# Designing a minibinder against a Bacillaceae DUF1798 family protein

The target is a DUF1798 family protein from Bacillaceae.

Target sequence: MDKSFILEQTKKLIEYNHRADEIFEQVKAEGKERDFYSEVKPFADDVHLLAREWAEAVKSWMKVESLSYLYPLQVDQAADNISNVAIQAFYPKTSLSRFKSHVQSVEFTLQNILREAERKLK

Starting binder sequence: SSSFLDSDEFDALYRRFFRAFFAVYEELRRRRRSSSSSSSSSDDDDDDDDPLYREMNRLFDDFSDAKRELRRRAAQ

This is the structural model for those sequences.
């Protein structure tokens, strides 16, 4: 298993999480929906696919490595949450506090996985 | 616990949600472009009573609940 690939996937998901947060701010300020086929669908599908591939890779890694304070359920929850966040960002009436809470939760899990990947890769 | 890895159920759930989301999202876009809102739809005061916004919020809640239930079954 290529642990550097997991590291790259985790970094990309962190980037997607930040992009979703930026999209949320822009859409909220504009107060209108973006074009579905040119903006919403490409981003949401890219995040969903990467999140699923990432979750599979991390859970496979967890079968062969002991990761501190991390469990498969948390990995699945982060993958589901970032997929939701990537869609919710485009909806102008998304709750600010709920959205930011989900972004923060995803960030926390991704940073923990990133730290473990950096520690175990030398 | 790897059912998420191999499960068509999660992909099917995502696709069904996305189709429902698309239908409501495009209706909101169409309404915004084609008609001036009546007196109830200006800022955020009346949005909580708007059926389309309520439906969108319900879709997100239902999707989250459905995914949680599917994951719970996969963990058994």
């Amino acid at each position: 298993m290529d642990k550097s690939f997991i590291l790259e996937q985790t970094k990309k998901l962190i980037e997607y999480n930040h992009r979703a947060d930026e999209i949320f701010e822009q859409v909220k300020a504009e107060g209108k929906e973006r074009d579905f086929y040119s903006e919403v669908k490409p981003f949401a599908d890219d995040v969903h696919l990467l999140a699923r591939e990432w979750a599979e890779a991390v859970k496979s890694w967890m079968k062969v490595e002991s990761l501190s304070y991390l469990y498969p359920l948390q990995v699945d929850q982060a993958a589901d949450n970032i997929s939701n966040v990537a869609i919710q960002a485009f909806y102008p009436k998304t709750s600010l506090s709920r959205f930011k809470s989900h972004v923060q939760s995803v960030e926390f899990t991704l940073q923990n996985i990133l730290r473990e990947a950096e520690r175990k890769l030398k | 616990s790897s059912s998420f890895l191999d499960s068509d159920e999660f992909d099917a759930l995502y696709r069904r949600f996305f189709r429902a989301f698309f239908a409501v999202y495009e209706e909101l876009r169409r309404r915004r472009r084609s008609s001036s809102s009546s007196s109830s739809s200006s800022d955020d005061d009346d949005d909580d009573d708007d059926p389309l916004y309520r439906e969108m919020n319900r879709l997100f809640d239902d999707f989250s609940d459905a995914k949680r239930e599917l994951r719970r079954r996969a963990a058994q």

All structures here are computed, and the effect of each change is judged from the modelled interface rather than measured.

1. What happens with K to Q at position 67, in the binder's second helix? Predicted affinity rises. Like the lysine, the glutamine rests against target D80 and hydrogen-bonds to target N84, so its own contacts do not explain the gain. The benefit may come from the first helix, where binder D11, Y14 and F18 pick up contacts with target H48, the D45 backbone and V40, respectively. This variant becomes the working design.

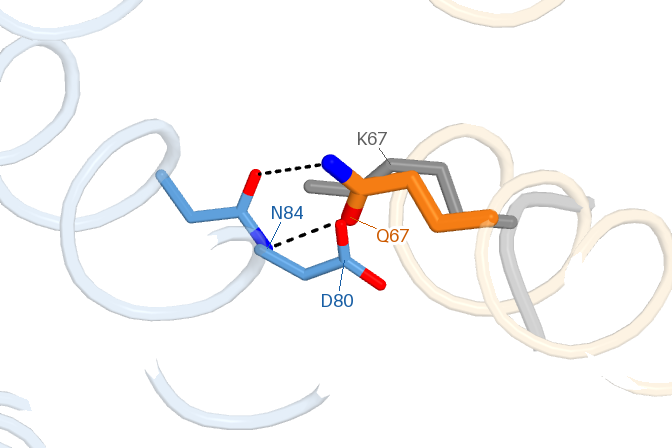
K to Q at position 67, with the old side chain in gray, the new one in orange and target residues D80 and N84 in blue. Here and below, any dashes link polar atoms that lie close in one sampled model; the discussion ignores those that don't recur across predictions.

2. How does Y to H at position 14, in the first helix, fare? It is predicted to be deleterious. Histidine still hydrogen-bonds to target D45 and lies against target H48, but lacks the tyrosine's hydrogen bonds to the target backbone at A44 and D45. The shorter side chain probably cannot reach as far as the tyrosine hydroxyl. Y14 stays.

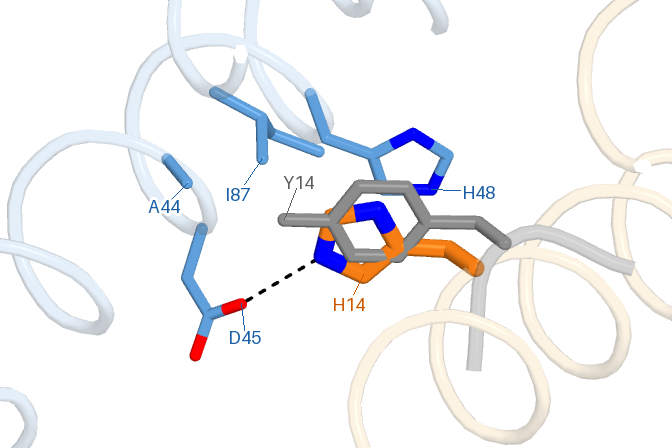
Y to H at position 14, with target A44, D45, H48 and I87.

3. What follows from F to L at position 17, a turn further along that helix? Predicted affinity falls sharply. Binder F17 sits against target I87, and with leucine the binder can no longer be placed reliably on the target. Both side chains are hydrophobic, which suggests that the ring's size or flat shape matters here. F17 is retained.

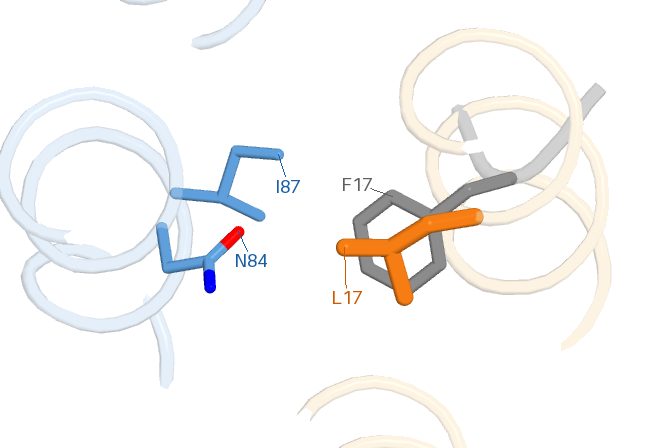
F to L at position 17, beside target N84 and I87.

4. Does D to N at position 47, in the binder's loop, make a difference? The change is predicted to be neutral. Aspartate forms a salt bridge with target K93, whereas the similarly sized but uncharged asparagine only grazes it. That salt bridge therefore seems to contribute little. The working design keeps D47.

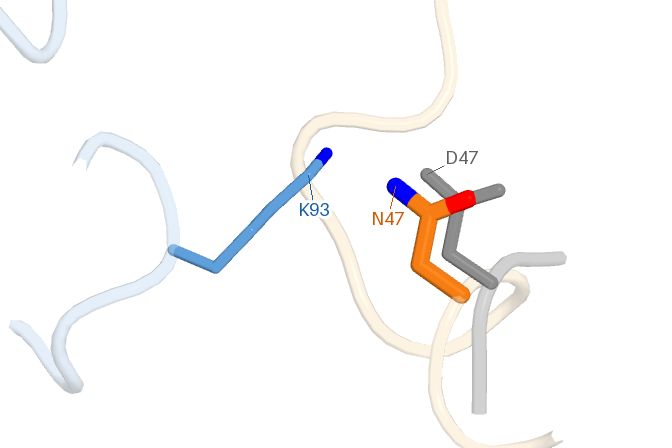
D to N at position 47, with target K93.

5. What does S to E at position 64, in the second helix, do? It is expected to help. Serine scarcely reaches target N84, while the longer, negatively charged glutamate forms a salt bridge with target R98. This new charge pair is a likely source of the gain, though binder R29 also settles against target R34. E64 joins Q67 in the working design.

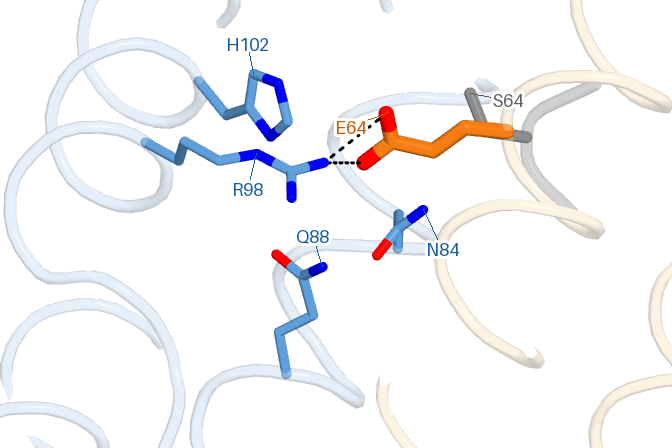
S to E at position 64, with target N84, Q88, R98 and H102.

6. What comes of combining L to F at position 28 in the first helix with D to N at position 61 and E to R at position 64 in the second? The variant is predicted to bind much more weakly and is set aside. No dependable bound structure emerges. Beforehand, binder L28 only brushes target E33 and Y91, while binder D61 and E64 both form salt bridges with target R98. Removing both acids and putting a positive charge near R98 is a plausible cause, but the changes are not tested separately.

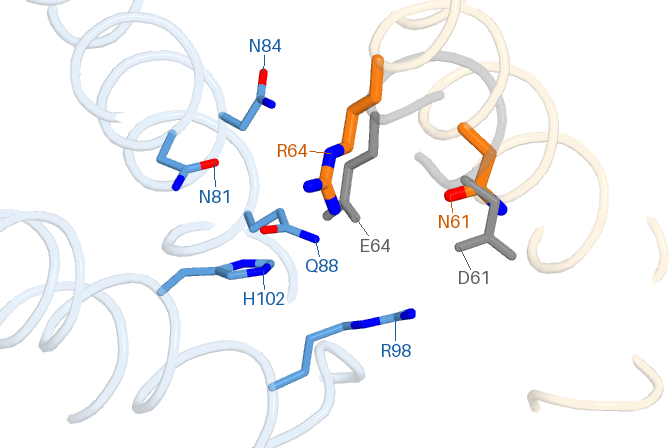
E to R at position 64 and D to N at position 61, with target N84, Q88, R98 and H102.

7. How does the binder respond to Y to S at position 14? Predicted affinity falls steeply, and the binder's placement becomes uncertain. The tyrosine touches target H48 and I87 and hydrogen-bonds to target A44 and D45. Serine has a hydroxyl too, but neither the ring nor the length. Together with the milder loss for histidine, this suggests that both bulk and reach count, and Y14 remains.

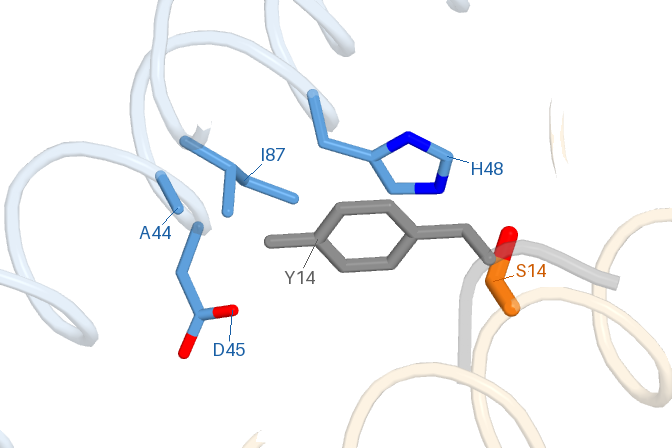
Y to S at position 14, with target A44, D45, H48 and I87.

8. What about D to W at position 47, back in the loop? This is expected to hurt badly. Tryptophan gives up the salt bridge to target K93 and finds no lasting partner. Binder R29 also loses its packing against target R34 and D35, and binder N57 its hydrogen bond to target Y91. Since asparagine is tolerated, the likely trouble is a bulky ring disturbing the fit, more than the missing charge. D47 stays.

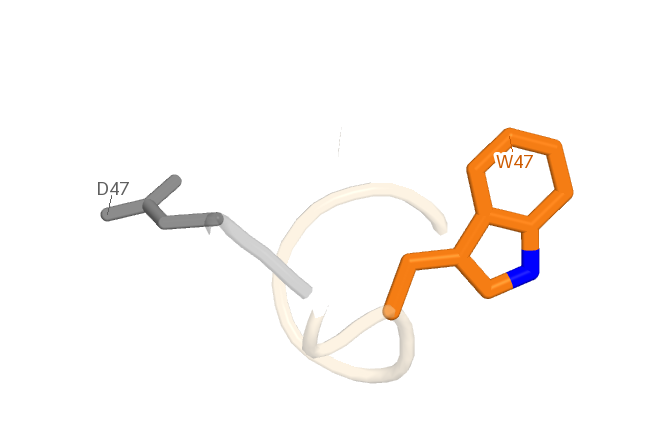
D to W at position 47, with the old binder laid onto the new pose and no target residue close enough to draw.

9. Where does Y to E at position 53, in the second helix, lead? Predicted affinity holds about level. Tyrosine leans on target Y91 and K93, and glutamate exchanges that packing for a salt bridge with K93. Contacts shift in the first helix too, with binder Y25 leaving target F90 and meeting F36. Gains and losses may cancel, and the change is not carried forward.

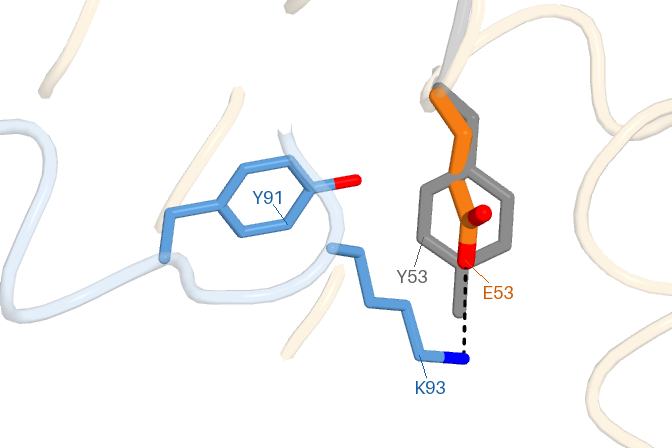
Y to E at position 53, beside target Y91 and K93.

10. What is the joint effect of F to R at position 10, F to M at position 18 and R to A at position 29, all in the first helix? The variant is predicted to bind more tightly. Binder F10 lies against target R52 and D80; arginine turns the D80 contact into a salt bridge, though it stays near the like charge of R52. Binder M18 keeps the phenylalanine's contacts with target F36, K41 and I87, but not V40 or A44. Binder A29 still touches target E33, while giving up R34 and the salt bridge to D35. The new charge pair may outweigh these losses, but no single change can be credited. All three enter the working design.

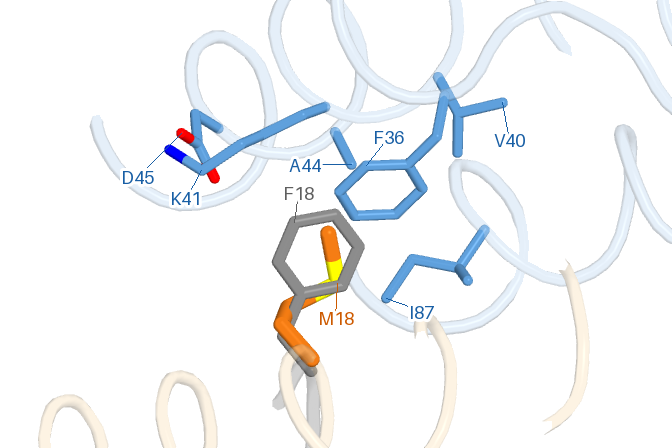
F to M at position 18, with target F36, V40, K41, A44, D45 and I87.

11. Does R to N at position 32, late in the first helix, alter the prediction? Expected binding is about the same. Arginine hydrogen-bonds to the backbone of target G31, lies along K32 and forms a salt bridge with E33. Asparagine just hydrogen-bonds to target E33, so a modest polar contact appears sufficient at this target loop. R32 is kept.

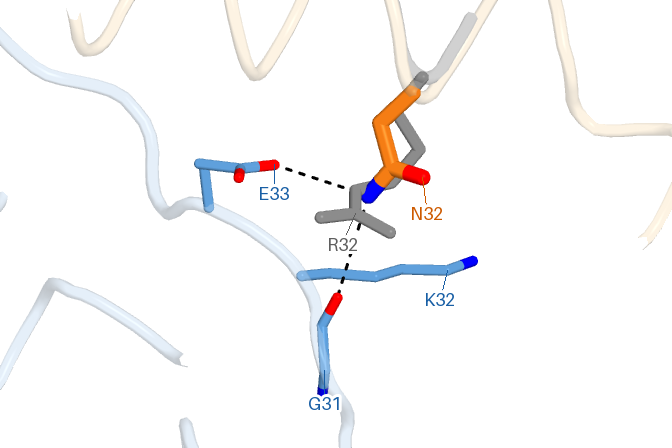
R to N at position 32, with target G31, K32 and E33.

12. How does L to M at position 28 turn out? It is predicted to be neutral. The longer, flexible methionine settles against target E33 and Y91, which leucine hardly reaches, and binder N57 regains a hydrogen bond to target Y91. Added contacts need not raise predicted affinity, and L28 stays.

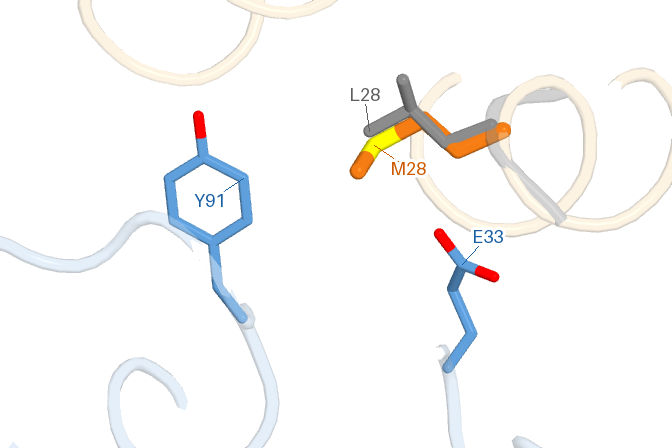
L to M at position 28, with target E33 and Y91.

13. What happens with Y to F at position 25, in the first helix? Predicted affinity hardly moves. Removing the hydroxyl removes hydrogen bonds to the target backbone at R34 and F90. The ring stays against target E33 and V40 and touches F36 in place of F90, so it probably does most of the work here. The working design retains Y25.

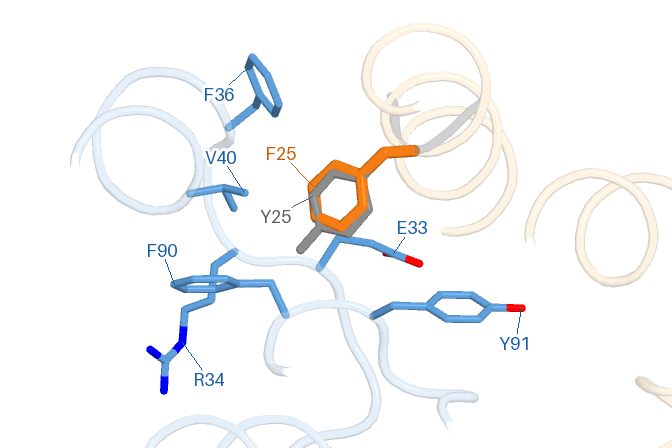
Y to F at position 25, with target E33, R34, F36, V40 and F90.

14. What if the first helix takes R to G at position 15, L to M at position 28 and R to Q at position 31 together? The combination is expected neither to help nor to hurt. Binder positions 15 and 31 have no persistent target contact before or after, which may explain their tolerance. Binder M28 again meets target Y91, as it does when changed alone. None of these changes is adopted.

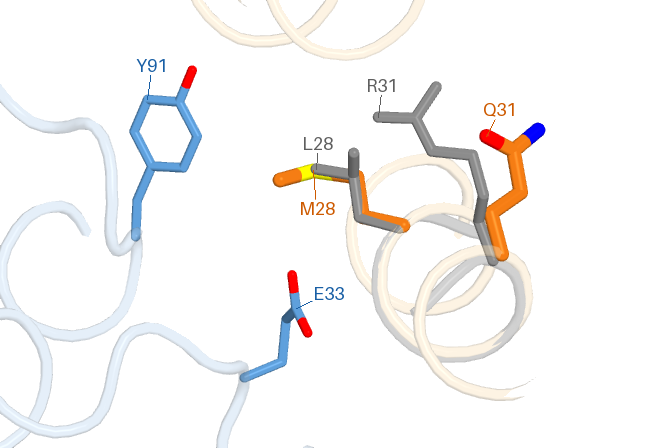
L to M at position 28 and R to Q at position 31, with target E33 and Y91.

15. How do M to R at position 18, E to Q at position 64 and Q to E at position 67 act together, across both helices? They are predicted to be strongly deleterious. Binder R18 gains a salt bridge to target D45, but leaves F36 and brings positive charge near K41, while binder Y14 loses its hydrogen bonds to target D45. Binder Q64 trades the salt bridge with target R98 for a hydrogen bond, and binder E67 sets a negative charge beside target D80. Repulsion and the disturbance of Y14 may both contribute, though the blame cannot be divided. The variant is dropped.

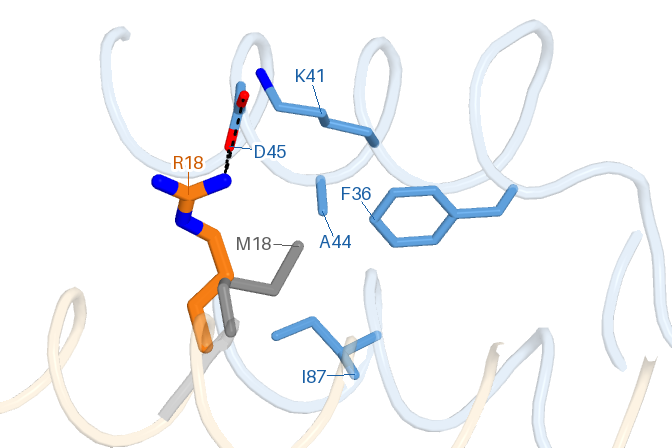
M to R at position 18, with target F36, K41, A44, D45 and I87.

16. What does L to V at position 70, in the second helix, bring? Predicted affinity is essentially unchanged. Neither side chain consistently touches the target, and a new salt bridge between binder R10 and target D76 brings no evident benefit. L70 remains.

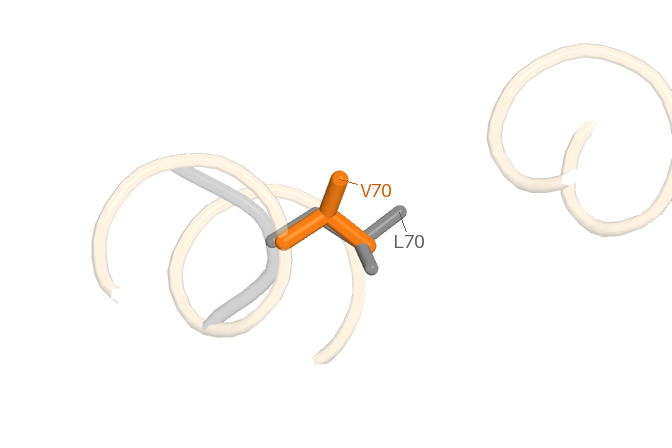
L to V at position 70, with no target residue close enough to draw.

17. How does D to E at position 11, in the first helix, compare? The variant is predicted to bind about as tightly as the working design. Either acid hydrogen-bonds to target H48, so this contact seems to accommodate the extra length. D11 is kept.

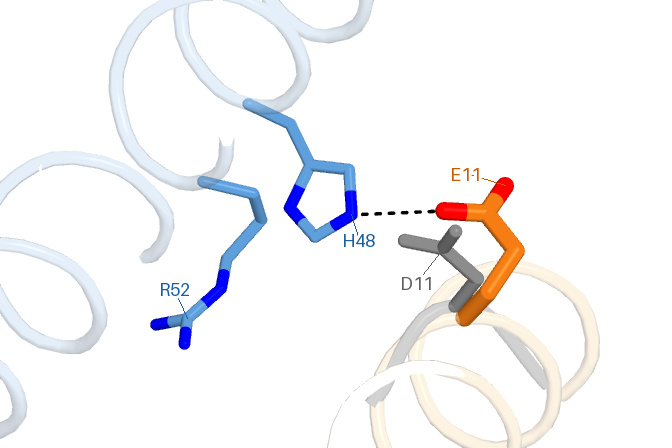
D to E at position 11, with target H48 and R52.

18. What results from S to N at position 3, near the binder's N-terminus? The predicted effect is neutral. Serine only skims target E56, and asparagine has no stable partner. Binder D61 also loses its salt bridge with target R98 at no clear cost, perhaps because binder E64 still pairs with it. S3 stays.

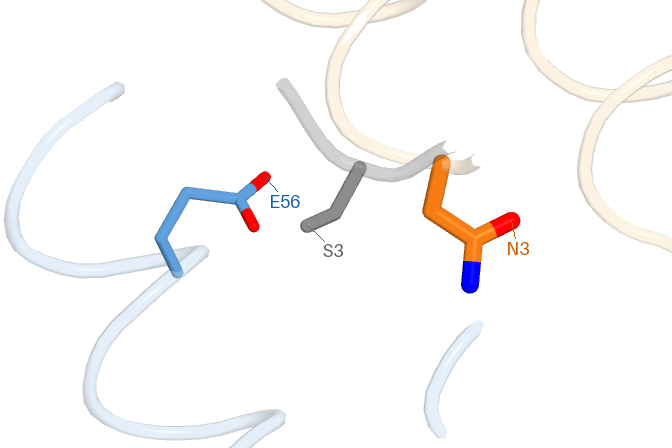
S to N at position 3, with target E56.

The best design overall is variant 10, which is predicted to bind far more tightly than the starting design and has a confidently modelled interface. It carries F to R at position 10, F to M at position 18, R to A at position 29, S to E at position 64 and K to Q at position 67.

Final binder sequence: SSSFLDSDERDALYRRFMRAFFAVYEELARRRRSSSSSSSSSDDDDDDDDPLYREMNRLFDDFEDAQRELRRRAAQ

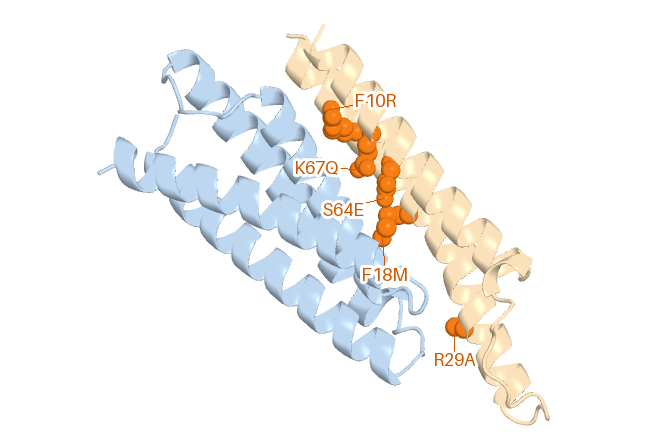
The whole final complex, with the target in pale blue, the binder in pale orange and side chains that differ from the start as orange spheres.

What does this target want from a binder? The predictions favor aromatic side chains along the first helix, most clearly a tyrosine at position 14 that reaches target A44, D45 and H48, and a phenylalanine at 17 against target I87. Either ring serves at 25. Binder F21 and F22 cover target F36, and binder M56 and F60 meet target Y91, although no variant tests these positions.

Around this core, the predictions favor polar groups suited to their neighbors: glutamate at 64 facing target R98, and uncharged glutamine at 67 beside target D80 and N84. Arginine at 10, hydrophobic methionine at 18 and small alanine at 29 are favored as a set. Positions 3, 11, 28, 32, 53 and 70 accept the single changes tried, without predicted gain.

The predictions argue against shrinking the side chains at 14 and 17, or putting tryptophan in the loop at 47. With less certainty, because the evidence comes from combined changes, they also disfavor stripping away the acids that face target R98 and placing like charges next to target K41, D80 or R98.